Scientist: An aspartate sits beside a hydrophobic patch on the helical face of our target, a phage protein from Chloroflexota.

The target sequence is: MSVQENVLRAAEDGIKTLLNQAFAEKFTFDPITVEATIDHYGEDNLNIVVVYDGDCNQLDPEKLNRVSTELASILAVFGFHNMPTESYIDKKEYPEWVALMSQAPWEQED

The starting nanobody is: QVQLQESGGGLVQPGGSLRLSCAASGTISDIVLMGWYRQAPGKERELVASIFPSGNTFYAESVEGRFTISRDNVKNTLYLQMNSLKPEDTAMYYCRDEVGGSWGQGTQVTVSS

Co-folded model of the target and the binder:
């Protein structure tokens, strides 16, 4: 299944390049993880988690919004038309975030 | 907006080769995704190949193994090497900045026996 693989590759390459261009190396963005998901409508989607290191006060929301819009344009080239979910995690908080997600309760909803 | 200009098209016999070039007015390394498209008479414009700055590429199935996309950041140019050309490859070829949305003017490739 090459379409899904190309979409995952495009999302990872695309968001990394877009973030680096938008923030001119004032930040590092590592790791970046991209996972296929199913949204609450049952549609295929992507969950993208970006760990950043840098001054959070300089993580301009307007630039992040542009990154998301431009990523959507890239993904459309490969036939993906939904907006990915994007989470930006401060590197200092990432170990705590990982611990929480490994213990996070969730319930089957059906 | 980046300005794009294609060149290198022409008339070639089946089995021949051509190299298309796309010169950019801006810094090509700043373009996140570039691609080559083609449009044959009476058909929709279709993606042929794409390339990221990392060097990762994508090819349409119809051209894989015969066409190679590349970019040269020093010359600020995107290339499409087309080998083993077939009459079905006859089309107007365009380069595109996928994020910025800019298109080139196109260069004609005609493969005829």
């Amino acid at each position: 299944m090459s379409v899904q693989e190309n979409v995952l590759r495009a999302a990872e390459d695309g968001i990394k390049t877009l973030l680096n261009q938008a923030f001119a190396e004032k930040f590092t963005f590592d790791p970046i993880t991209v996972e296929a998901t199913i949204d609450h409508y049952g549609e295929d989607n992507l969950n993208i988690v970006v760990v950043y290191d840098g001054d959070c006060n300089q993580l301009d929301p307007e630039k992040l919004n542009r990154v998301s819009t431009e990523l959507a344009s890239i993904l459309a080239v490969f036939g993906f038309h939904n907006m990915p979910t994007e989470s930006y995690i401060d590197k200092k908080e990432y170990p705590e975030w990982v611990a929480l997600m490994s213990q996070a309760p969730w319930e089957q909803e059906d | 907006q980046v300005q794009l200009q294609e060149s290198g098209g022409g008339l070639v016999q089946p089995g021949g080769s051509l190299r298309l070039s796309c010169a950019a007015s801006g810094t090509i390394s700043d373009i996140v995704l570039m691609g080559w498209y083609r449009q044959a008479p009476g058909k929709e414009r279709e993606l042929v190949a794409s390339i990221f700055p990392s060097g990762n590429t994508f090819y349409a199935e119809s051209v894989e193994g015969r066409f190679t996309i590349s970019r040269d950041n020093v010359k600020n140019t995107l290339y499409l090497q087309m080998n083993s050309l077939k009459p079905e490859d006859t089309a107007m070829y365009y380069c595109r900045d996928e994020v910025g949305g800019s298109w080139g003017q196109g260069t004609q490739v005609t493969v005829s026996s």

How do they meet?

Colleague: Every structure and outcome here is a model prediction, so experiments might show something different. Numbering runs sequentially along each chain, without an antibody scheme.

That aspartate, target Asp13, takes hydrogen bonds from Ser54 and Asn56 in the binder's CDR2 loop. Nearby, binder Phe52 lies against target Ala10, Asp13 and Ile74, and binder Phe58 against target Asn6 and Phe78. CDR1 reaches target Thr17, Leu18 and Gln21, and joins CDR3 on the patch formed by target Ile74, Val77 and Phe78. Each round is compared with the best design so far.

Scientist: Can I order Phe52→Met/Asn56→Gln without worrying about losing binding?

Colleague: No, binding is predicted to drop. In CDR2, Met52 keeps target Asp13 and Ile74 but misses Ala10, while Gln56 gives up the Asp13 hydrogen bond and leans on target Arg9. Binder Thr57 also loses its backbone hydrogen bond to Arg9, and binder Phe58 leaves Asn6. Either mutation could be responsible.

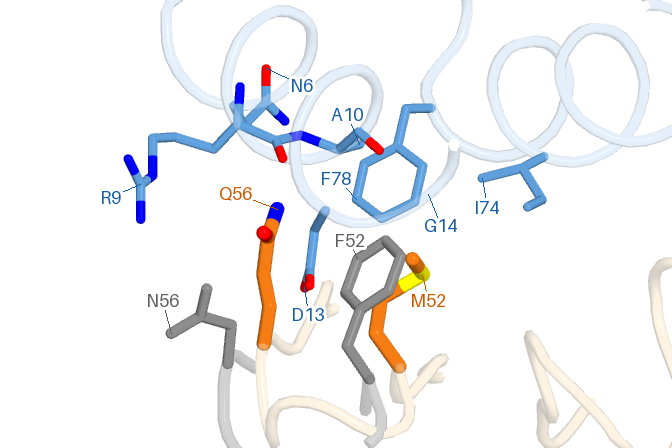
Phe52→Met/Asn56→Gln, with old side chains gray, new ones orange, and target residues including Arg9, Ala10 and Asp13 blue. The close-ups each come from a single predicted structure, whose polar contacts are dashed; a bond that most other predictions lack is treated as absent in the text.

Scientist: I'm curious whether Phe52→Leu/Asn56→Met holds the target more firmly.

Colleague: No, less firmly, by prediction. Leu52 reaches only target Ala10, and Met56 trades target Asp13 for Arg9. The binder's Thr57 hydrogen bond goes again. Methionine cannot reproduce asparagine's amide hydrogen bonding, which may contribute. The starting design stays.

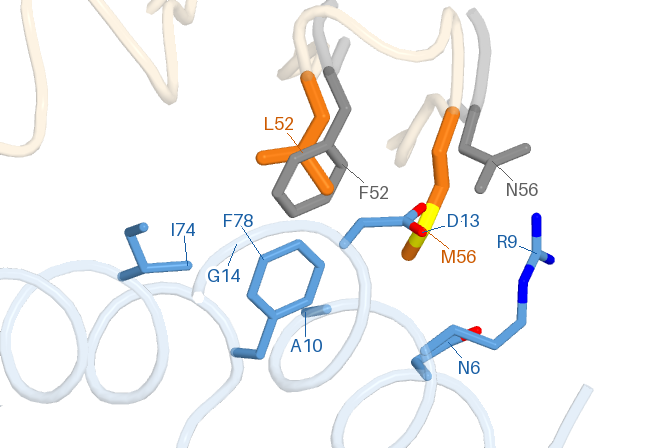
Phe52→Leu/Asn56→Met beside target Arg9, Ala10, Asp13 and Ile74.

Scientist: What happens to affinity with Ile31→Tyr/Val32→Asn/Glu98→Ile?

Colleague: Predicted affinity falls sharply. In CDR1, Ile31 only grazes target Gln21, whereas Val32 nestles against target Thr17, Leu18 and Ile74. In CDR3, Glu98 rests on target Val77. The variant has no reliable placement, so its contacts are unknown. A polar amide in valine's largely hydrophobic surroundings is one possible cost.

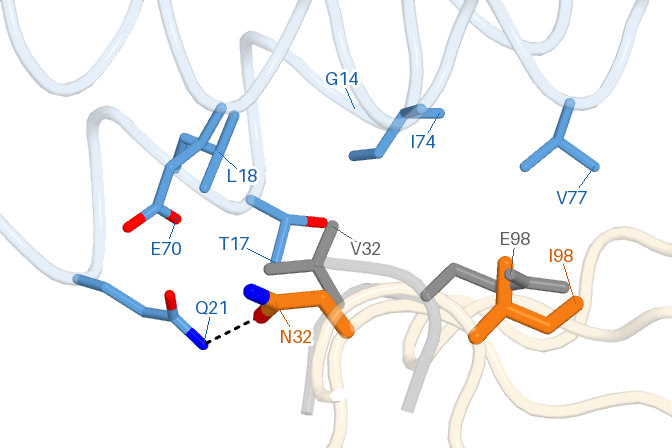
Val32→Asn/Glu98→Ile with target Thr17, Leu18, Ile74 and Val77.

Scientist: After Asn56→Gln/Phe58→Met/Val99→Arg, does the nanobody bind more or less avidly?

Colleague: Far less avidly, the prediction suggests. Beforehand, binder Asn56 bonds to target Asp13, Phe58 meets target Asn6 and Phe78, and Val99 in CDR3 touches target Glu70 and Ile74. Afterwards no convincing complex forms in the model, and the three effects cannot be separated.

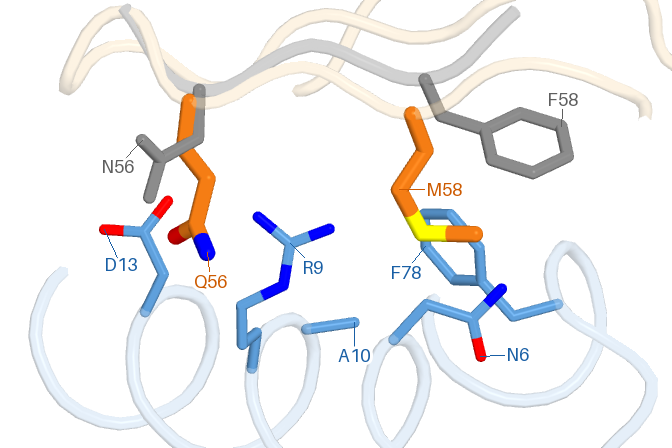
Asn56→Gln/Phe58→Met near target Asn6, Asp13 and Phe78.

Scientist: Is binding better after Pro53→Ile, or not?

Colleague: Better, yes, as modelled. This CDR2 proline hardly reaches target Thr17, while isoleucine settles against it. The added packing may explain the gain, as may releasing proline's backbone constraint. Although binder Thr57 loses its hydrogen bond to target Arg9, Ile53 is carried forward.

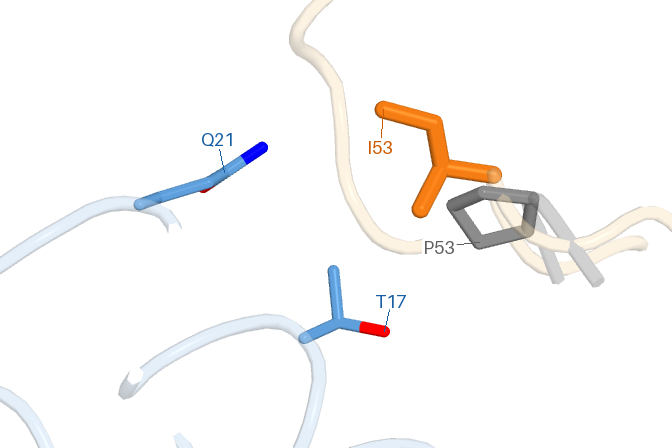
Pro53→Ile alongside target Thr17 and Gln21.

Scientist: Can I order Ile53→Thr without losing binding?

Colleague: Yes, binding is expected to hold about steady. Threonine still touches target Thr17, while binder Phe52 gains contact with target Gly14, and binder Asn56 adds packing against Asp13. Both isoleucine and threonine branch near the backbone, so that shape may be enough. With no clear gain, Ile53 stays.

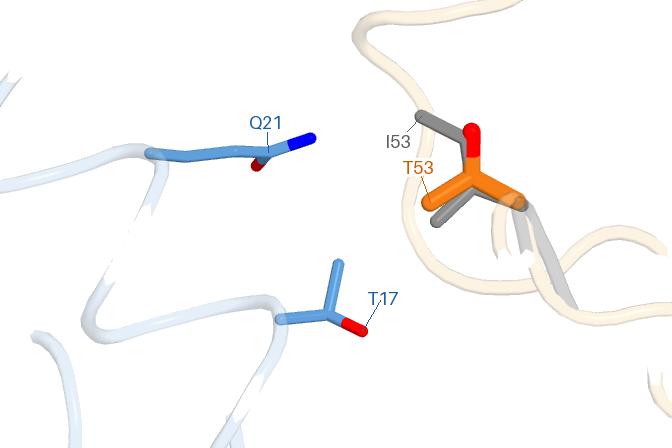
Ile53→Thr with target Thr17 and Gln21.

Scientist: I'd appreciate your view on whether Phe58→Lys binds more firmly than the best design so far.

Colleague: No, much less firmly in the model. Lysine still reaches target Phe78 but loses Asn6. That alone seems little for such a drop. My inference is that a positive charge sits poorly beside hydrophobic Phe78, with target Arg9 also nearby.

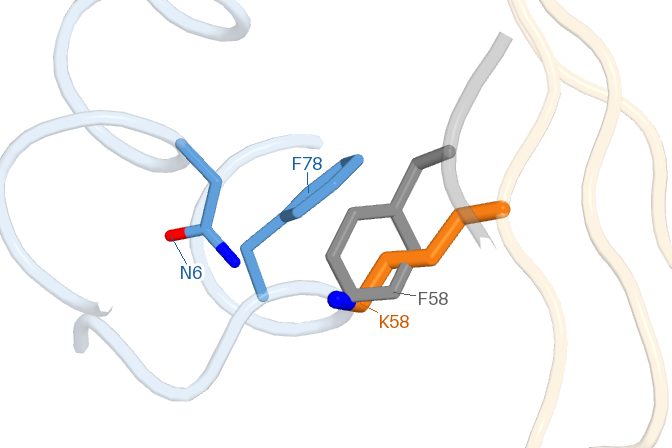
Phe58→Lys beside target Asn6 and Phe78.

Scientist: What does Val32→Phe do to affinity?

Colleague: Computed affinity falls steeply. Valine fits against target Thr17 and Leu18, but with phenylalanine the binder finds no dependable pose. This single mutation suggests that CDR1 has too little room there for an aromatic ring.

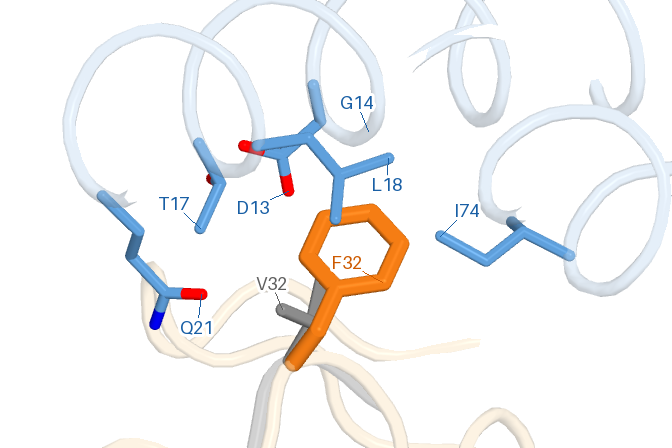
Val32→Phe laid onto the earlier design's pose, near target Thr17, Leu18 and Ile74.

Scientist: With Asp30→Tyr/Val32→Ser/Phe52→Tyr, is binding more or less avid?

Colleague: Much less avid, by prediction. In the best design so far, Asp30 in CDR1 makes a backbone hydrogen bond to target Gln21, Val32 meets target Thr17 and Leu18, and Phe52 spans target Ala10, Asp13, Ile74 and Phe78. The variant's arrangement is too uncertain to show which change hurts.

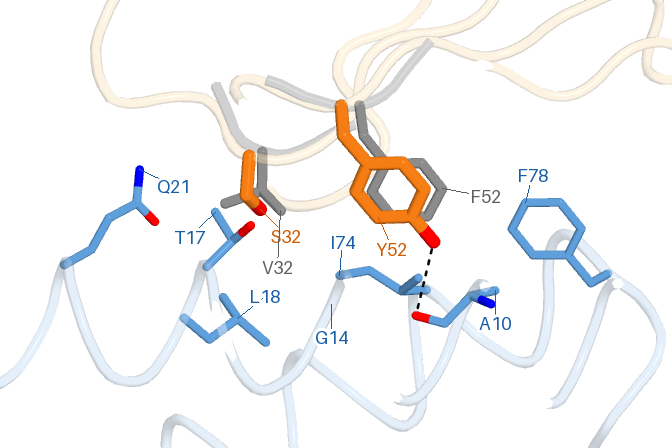
Val32→Ser/Phe52→Tyr among target Ala10, Thr17, Leu18 and Ile74.

Scientist: Is binding better after Leu33→Val/Glu98→Asp?

Colleague: No, it's predicted to be worse. Leu33 in CDR1 covers target Ile74, Val77 and Phe78, but the shorter valine reaches only Ile74. Binder Asp98 keeps glutamate's contact with Val77. Lost hydrophobic coverage looks the likelier cause, though the mutations come together.

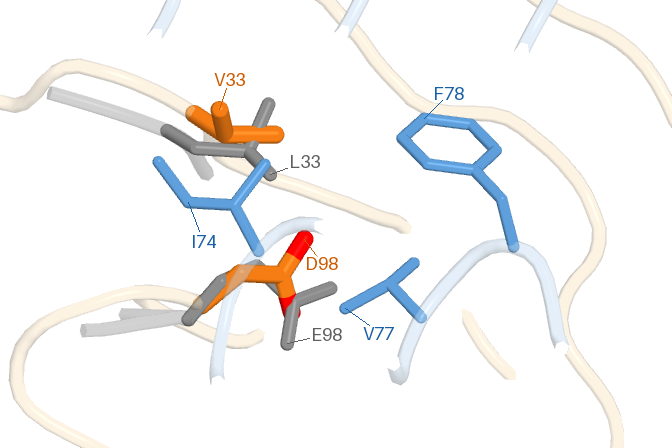
Leu33→Val/Glu98→Asp facing target Ile74, Val77 and Phe78.

Scientist: Could I order Phe52→Tyr/Asn56→Ser/Phe58→Tyr and expect to keep binding?

Colleague: No, modelled binding drops. Tyr52 adds hydrogen bonds to the backbone of target Ala10 and Gly14, but leaves Phe78. Tyr58 bonds to target Asp13 and the backbone of Arg9 and Ala10, and Ser56 retains the Asp13 bond. Meanwhile, binder Leu33 loses target Val77, and binder Ile53 loses target Thr17. Buried hydroxyls must shed water, so the new bonds may not repay both that cost and the lost packing.

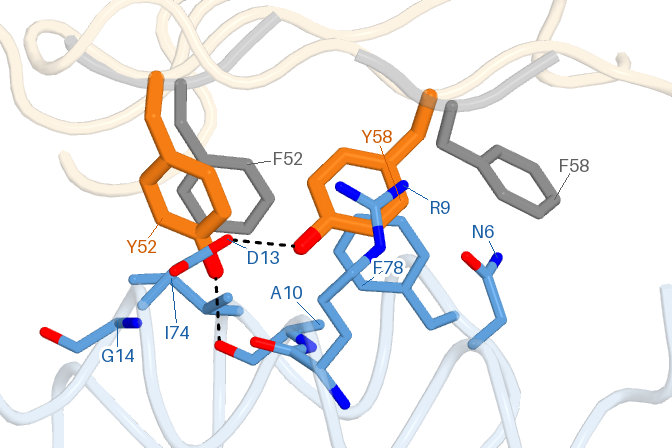
Phe52→Tyr/Phe58→Tyr with target Arg9, Ala10, Asp13, Gly14 and Phe78.

Scientist: I wonder whether Asp30→Val/Glu98→Tyr leaves the target more firmly bound.

Colleague: No, far less firmly, as computed. The original binder residues supply the backbone bond to target Gln21 and the contact with target Val77. Their replacements yield no trustworthy pose. Removing both negative charges might matter, but the contacts don't establish that.

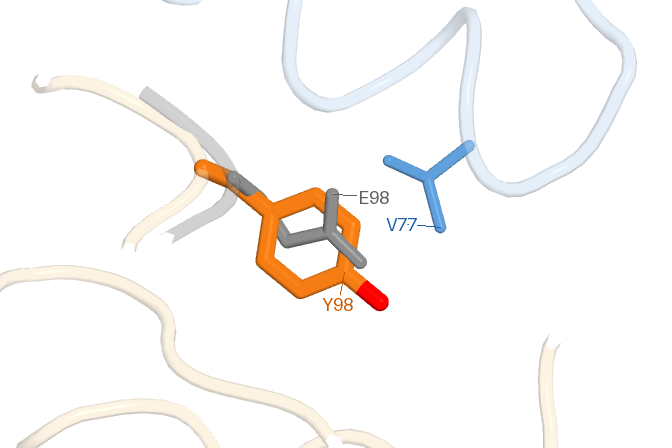
Glu98→Tyr beside target Val77.

Scientist: What happens to affinity when Leu33→Trp is introduced?

Colleague: Predicted affinity plunges. Leucine lies across target Ile74, Val77 and Phe78, whereas the tryptophan variant cannot be placed with confidence. Taken with the valine round, this suggests a narrow size preference, with valine too short and tryptophan too bulky.

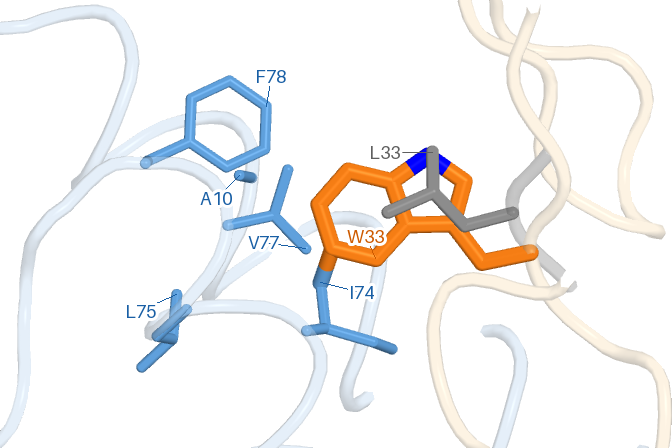
Leu33→Trp near target Ile74, Val77 and Phe78.

Scientist: After Glu98→Lys, does it bind more or less avidly?

Colleague: Far less avidly in the prediction. Glutamate rests against target Val77, and lysine leaves the pose unresolved. Reversing this CDR3 charge appears costly, although contact with an uncharged valine doesn't explain why.

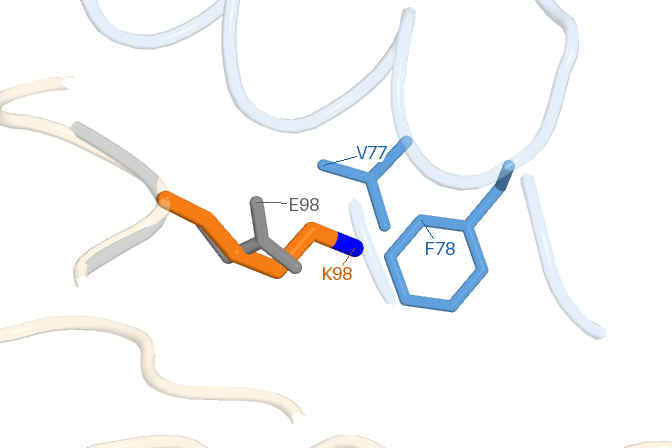
Glu98→Lys laid onto the earlier design's pose, with target Val77 and Phe78.

Scientist: Is binding better with Val99→Ala, or not?

Colleague: It's worse, as modelled. Valine in CDR3 touches target Glu70 and Ile74, while alanine makes no lasting contact. Its lone methyl group is probably too short to bridge the gap. The best design so far still carries only Pro53→Ile.

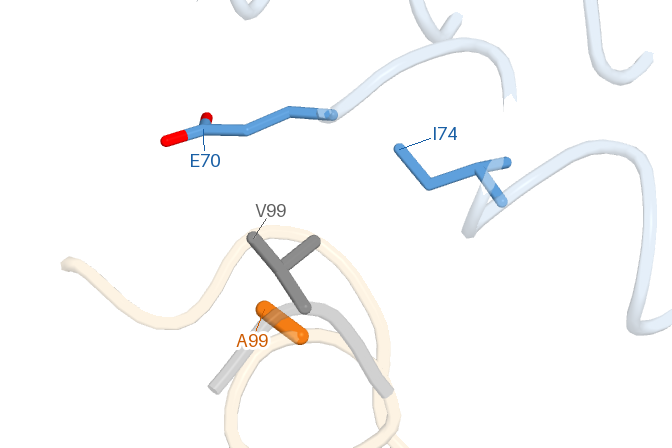
Val99→Ala opposite target Glu70 and Ile74.

Scientist: Can I order Asp30→Asn/Glu98→Asp without sacrificing binding?

Colleague: Yes, binding is predicted to improve. Asn30 keeps the backbone hydrogen bond to target Gln21, and Asp98 stays on target Val77, so the contacts don't account for the gain. One mutation removes a charge, and the other shortens an acidic side chain. Both are carried forward, which also strengthens the suspicion against Val33 in the earlier pairing with Asp98.

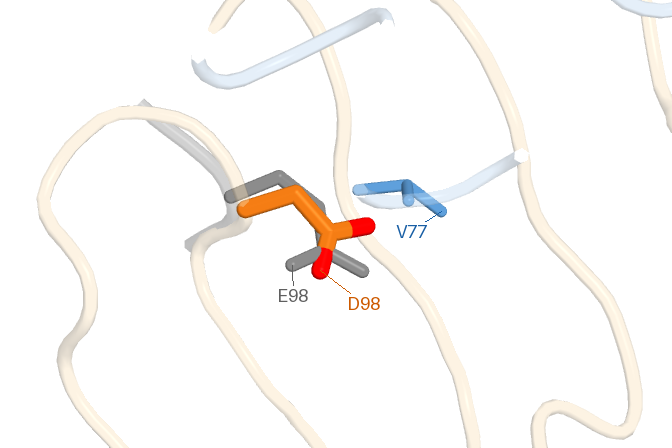
Glu98→Asp next to target Val77.

Scientist: I'm curious whether Val32→Pro/Phe52→Met/Phe58→Val grips more firmly than that design.

Colleague: Yes, more firmly, by prediction. Pro32 keeps target Thr17 and Leu18 but releases Ile74. Met52 preserves contact with target Ala10, Asp13, Ile74 and Phe78. Val58 retains target Phe78 while giving up Asn6, Arg9 and Ala10, and binder Ser54 now also presses against Asp13.

Less bulky side chains may let the loops settle better, but no single mutation earns the credit. Met52 also appears in an earlier losing pair, so its neighbours seem to matter. All three are kept.

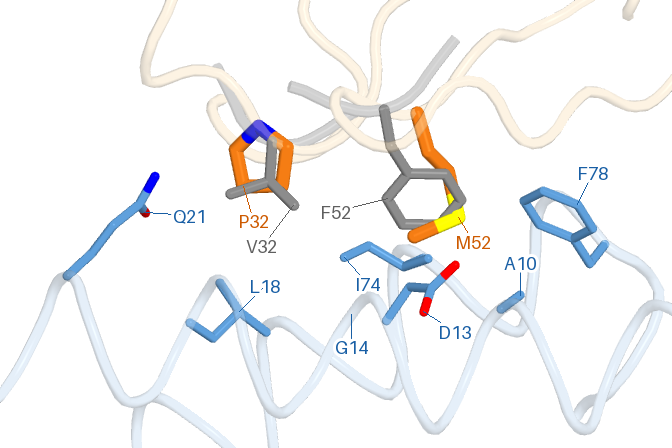
Val32→Pro/Phe52→Met among target Ala10, Asp13, Leu18, Ile74 and Phe78.

Scientist: How does affinity respond to Ser54→Arg?

Colleague: Predicted affinity holds roughly steady. In CDR2, arginine replaces serine's hydrogen bond to target Asp13 with a salt bridge, and binder Asn56 gains packing there. Arginine also comes close to target Lys16, whose like charge may cancel the benefit. Ser54 stays.

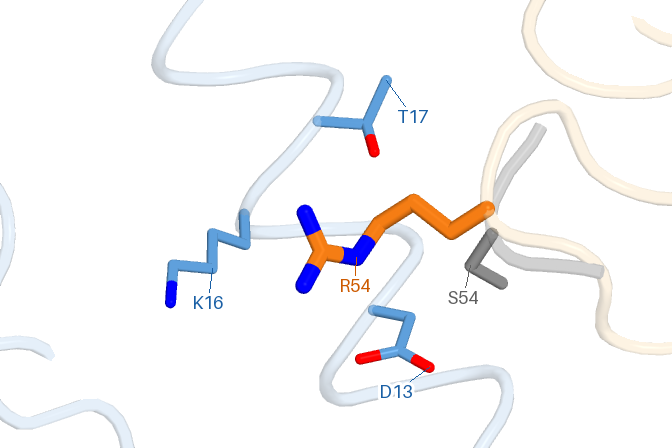
Ser54→Arg with target Asp13, Lys16 and Thr17.

Scientist: After Asn56→Tyr, is binding more or less avid?

Colleague: Less avid, the model suggests. By now binder Asn56 rests against target Arg9, and tyrosine extends that to target Asn6 and Phe78. The broader contact doesn't explain the decline, though the ring may crowd the loop. Asn56 stays.

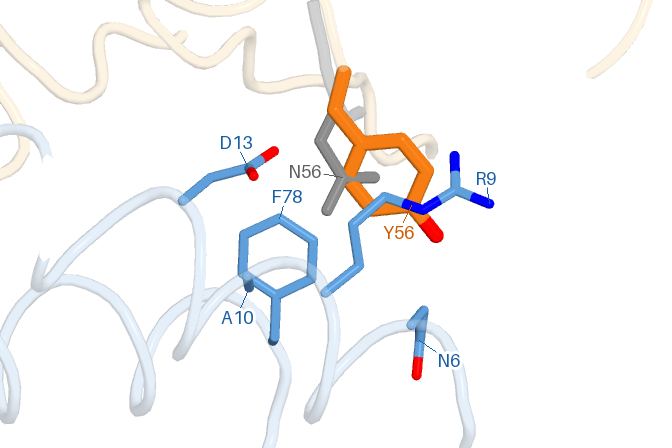
Asn56→Tyr near target Asn6, Arg9 and Phe78.

Scientist: Which design is best overall?

Colleague: The one carrying Asp30→Asn/Val32→Pro/Phe52→Met/Pro53→Ile/Phe58→Val/Glu98→Asp. It is predicted to bind far better than the start, with a confidently modelled interface.

Its sequence is: QVQLQESGGGLVQPGGSLRLSCAASGTISNIPLMGWYRQAPGKERELVASIMISGNTVYAESVEGRFTISRDNVKNTLYLQMNSLKPEDTAMYYCRDDVGGSWGQGTQVTVSS

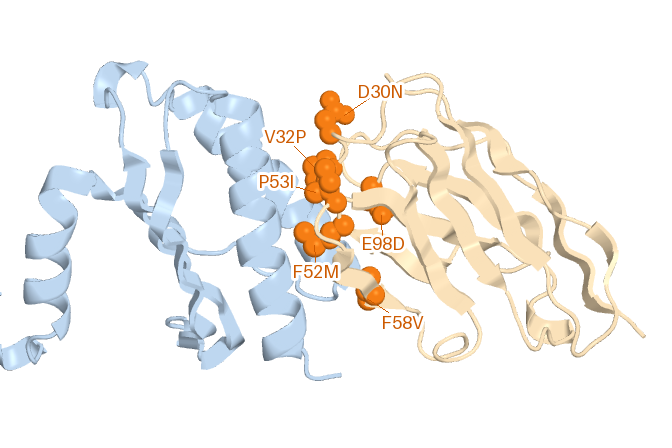
The whole final complex, with the target pale blue, the binder pale orange, and side chains that differ from the start as orange spheres.

Scientist: So what does this target want from a binder?

Colleague: The predictions favor closely sized hydrophobic side chains across its helices. Binder Leu33 covers target Ile74, Val77 and Phe78, with framework Leu47 also meeting Val77. Binder Met52 bridges target Ala10 and Asp13 to that patch, Val58 meets target Phe78, and Val99 reaches target Glu70 and Ile74. Near target Thr17, compact proline or valine suits binder position 32, and branched isoleucine or threonine suits position 53.

Around that core, they favor small polar binder residues: Asn30 with its backbone bond to target Gln21, Ser54 bonding to target Asp13, Asn56 beside target Arg9, and an acidic residue at 98 against target Val77.

In the binder, they disfavor large rings at 32, 33 and 56, lysine at 58 or 98, and trimming Val99 or, probably, Leu33. Extra hydrogen bonds or a salt bridge need not improve predicted binding, so preserve the hydrophobic fit first.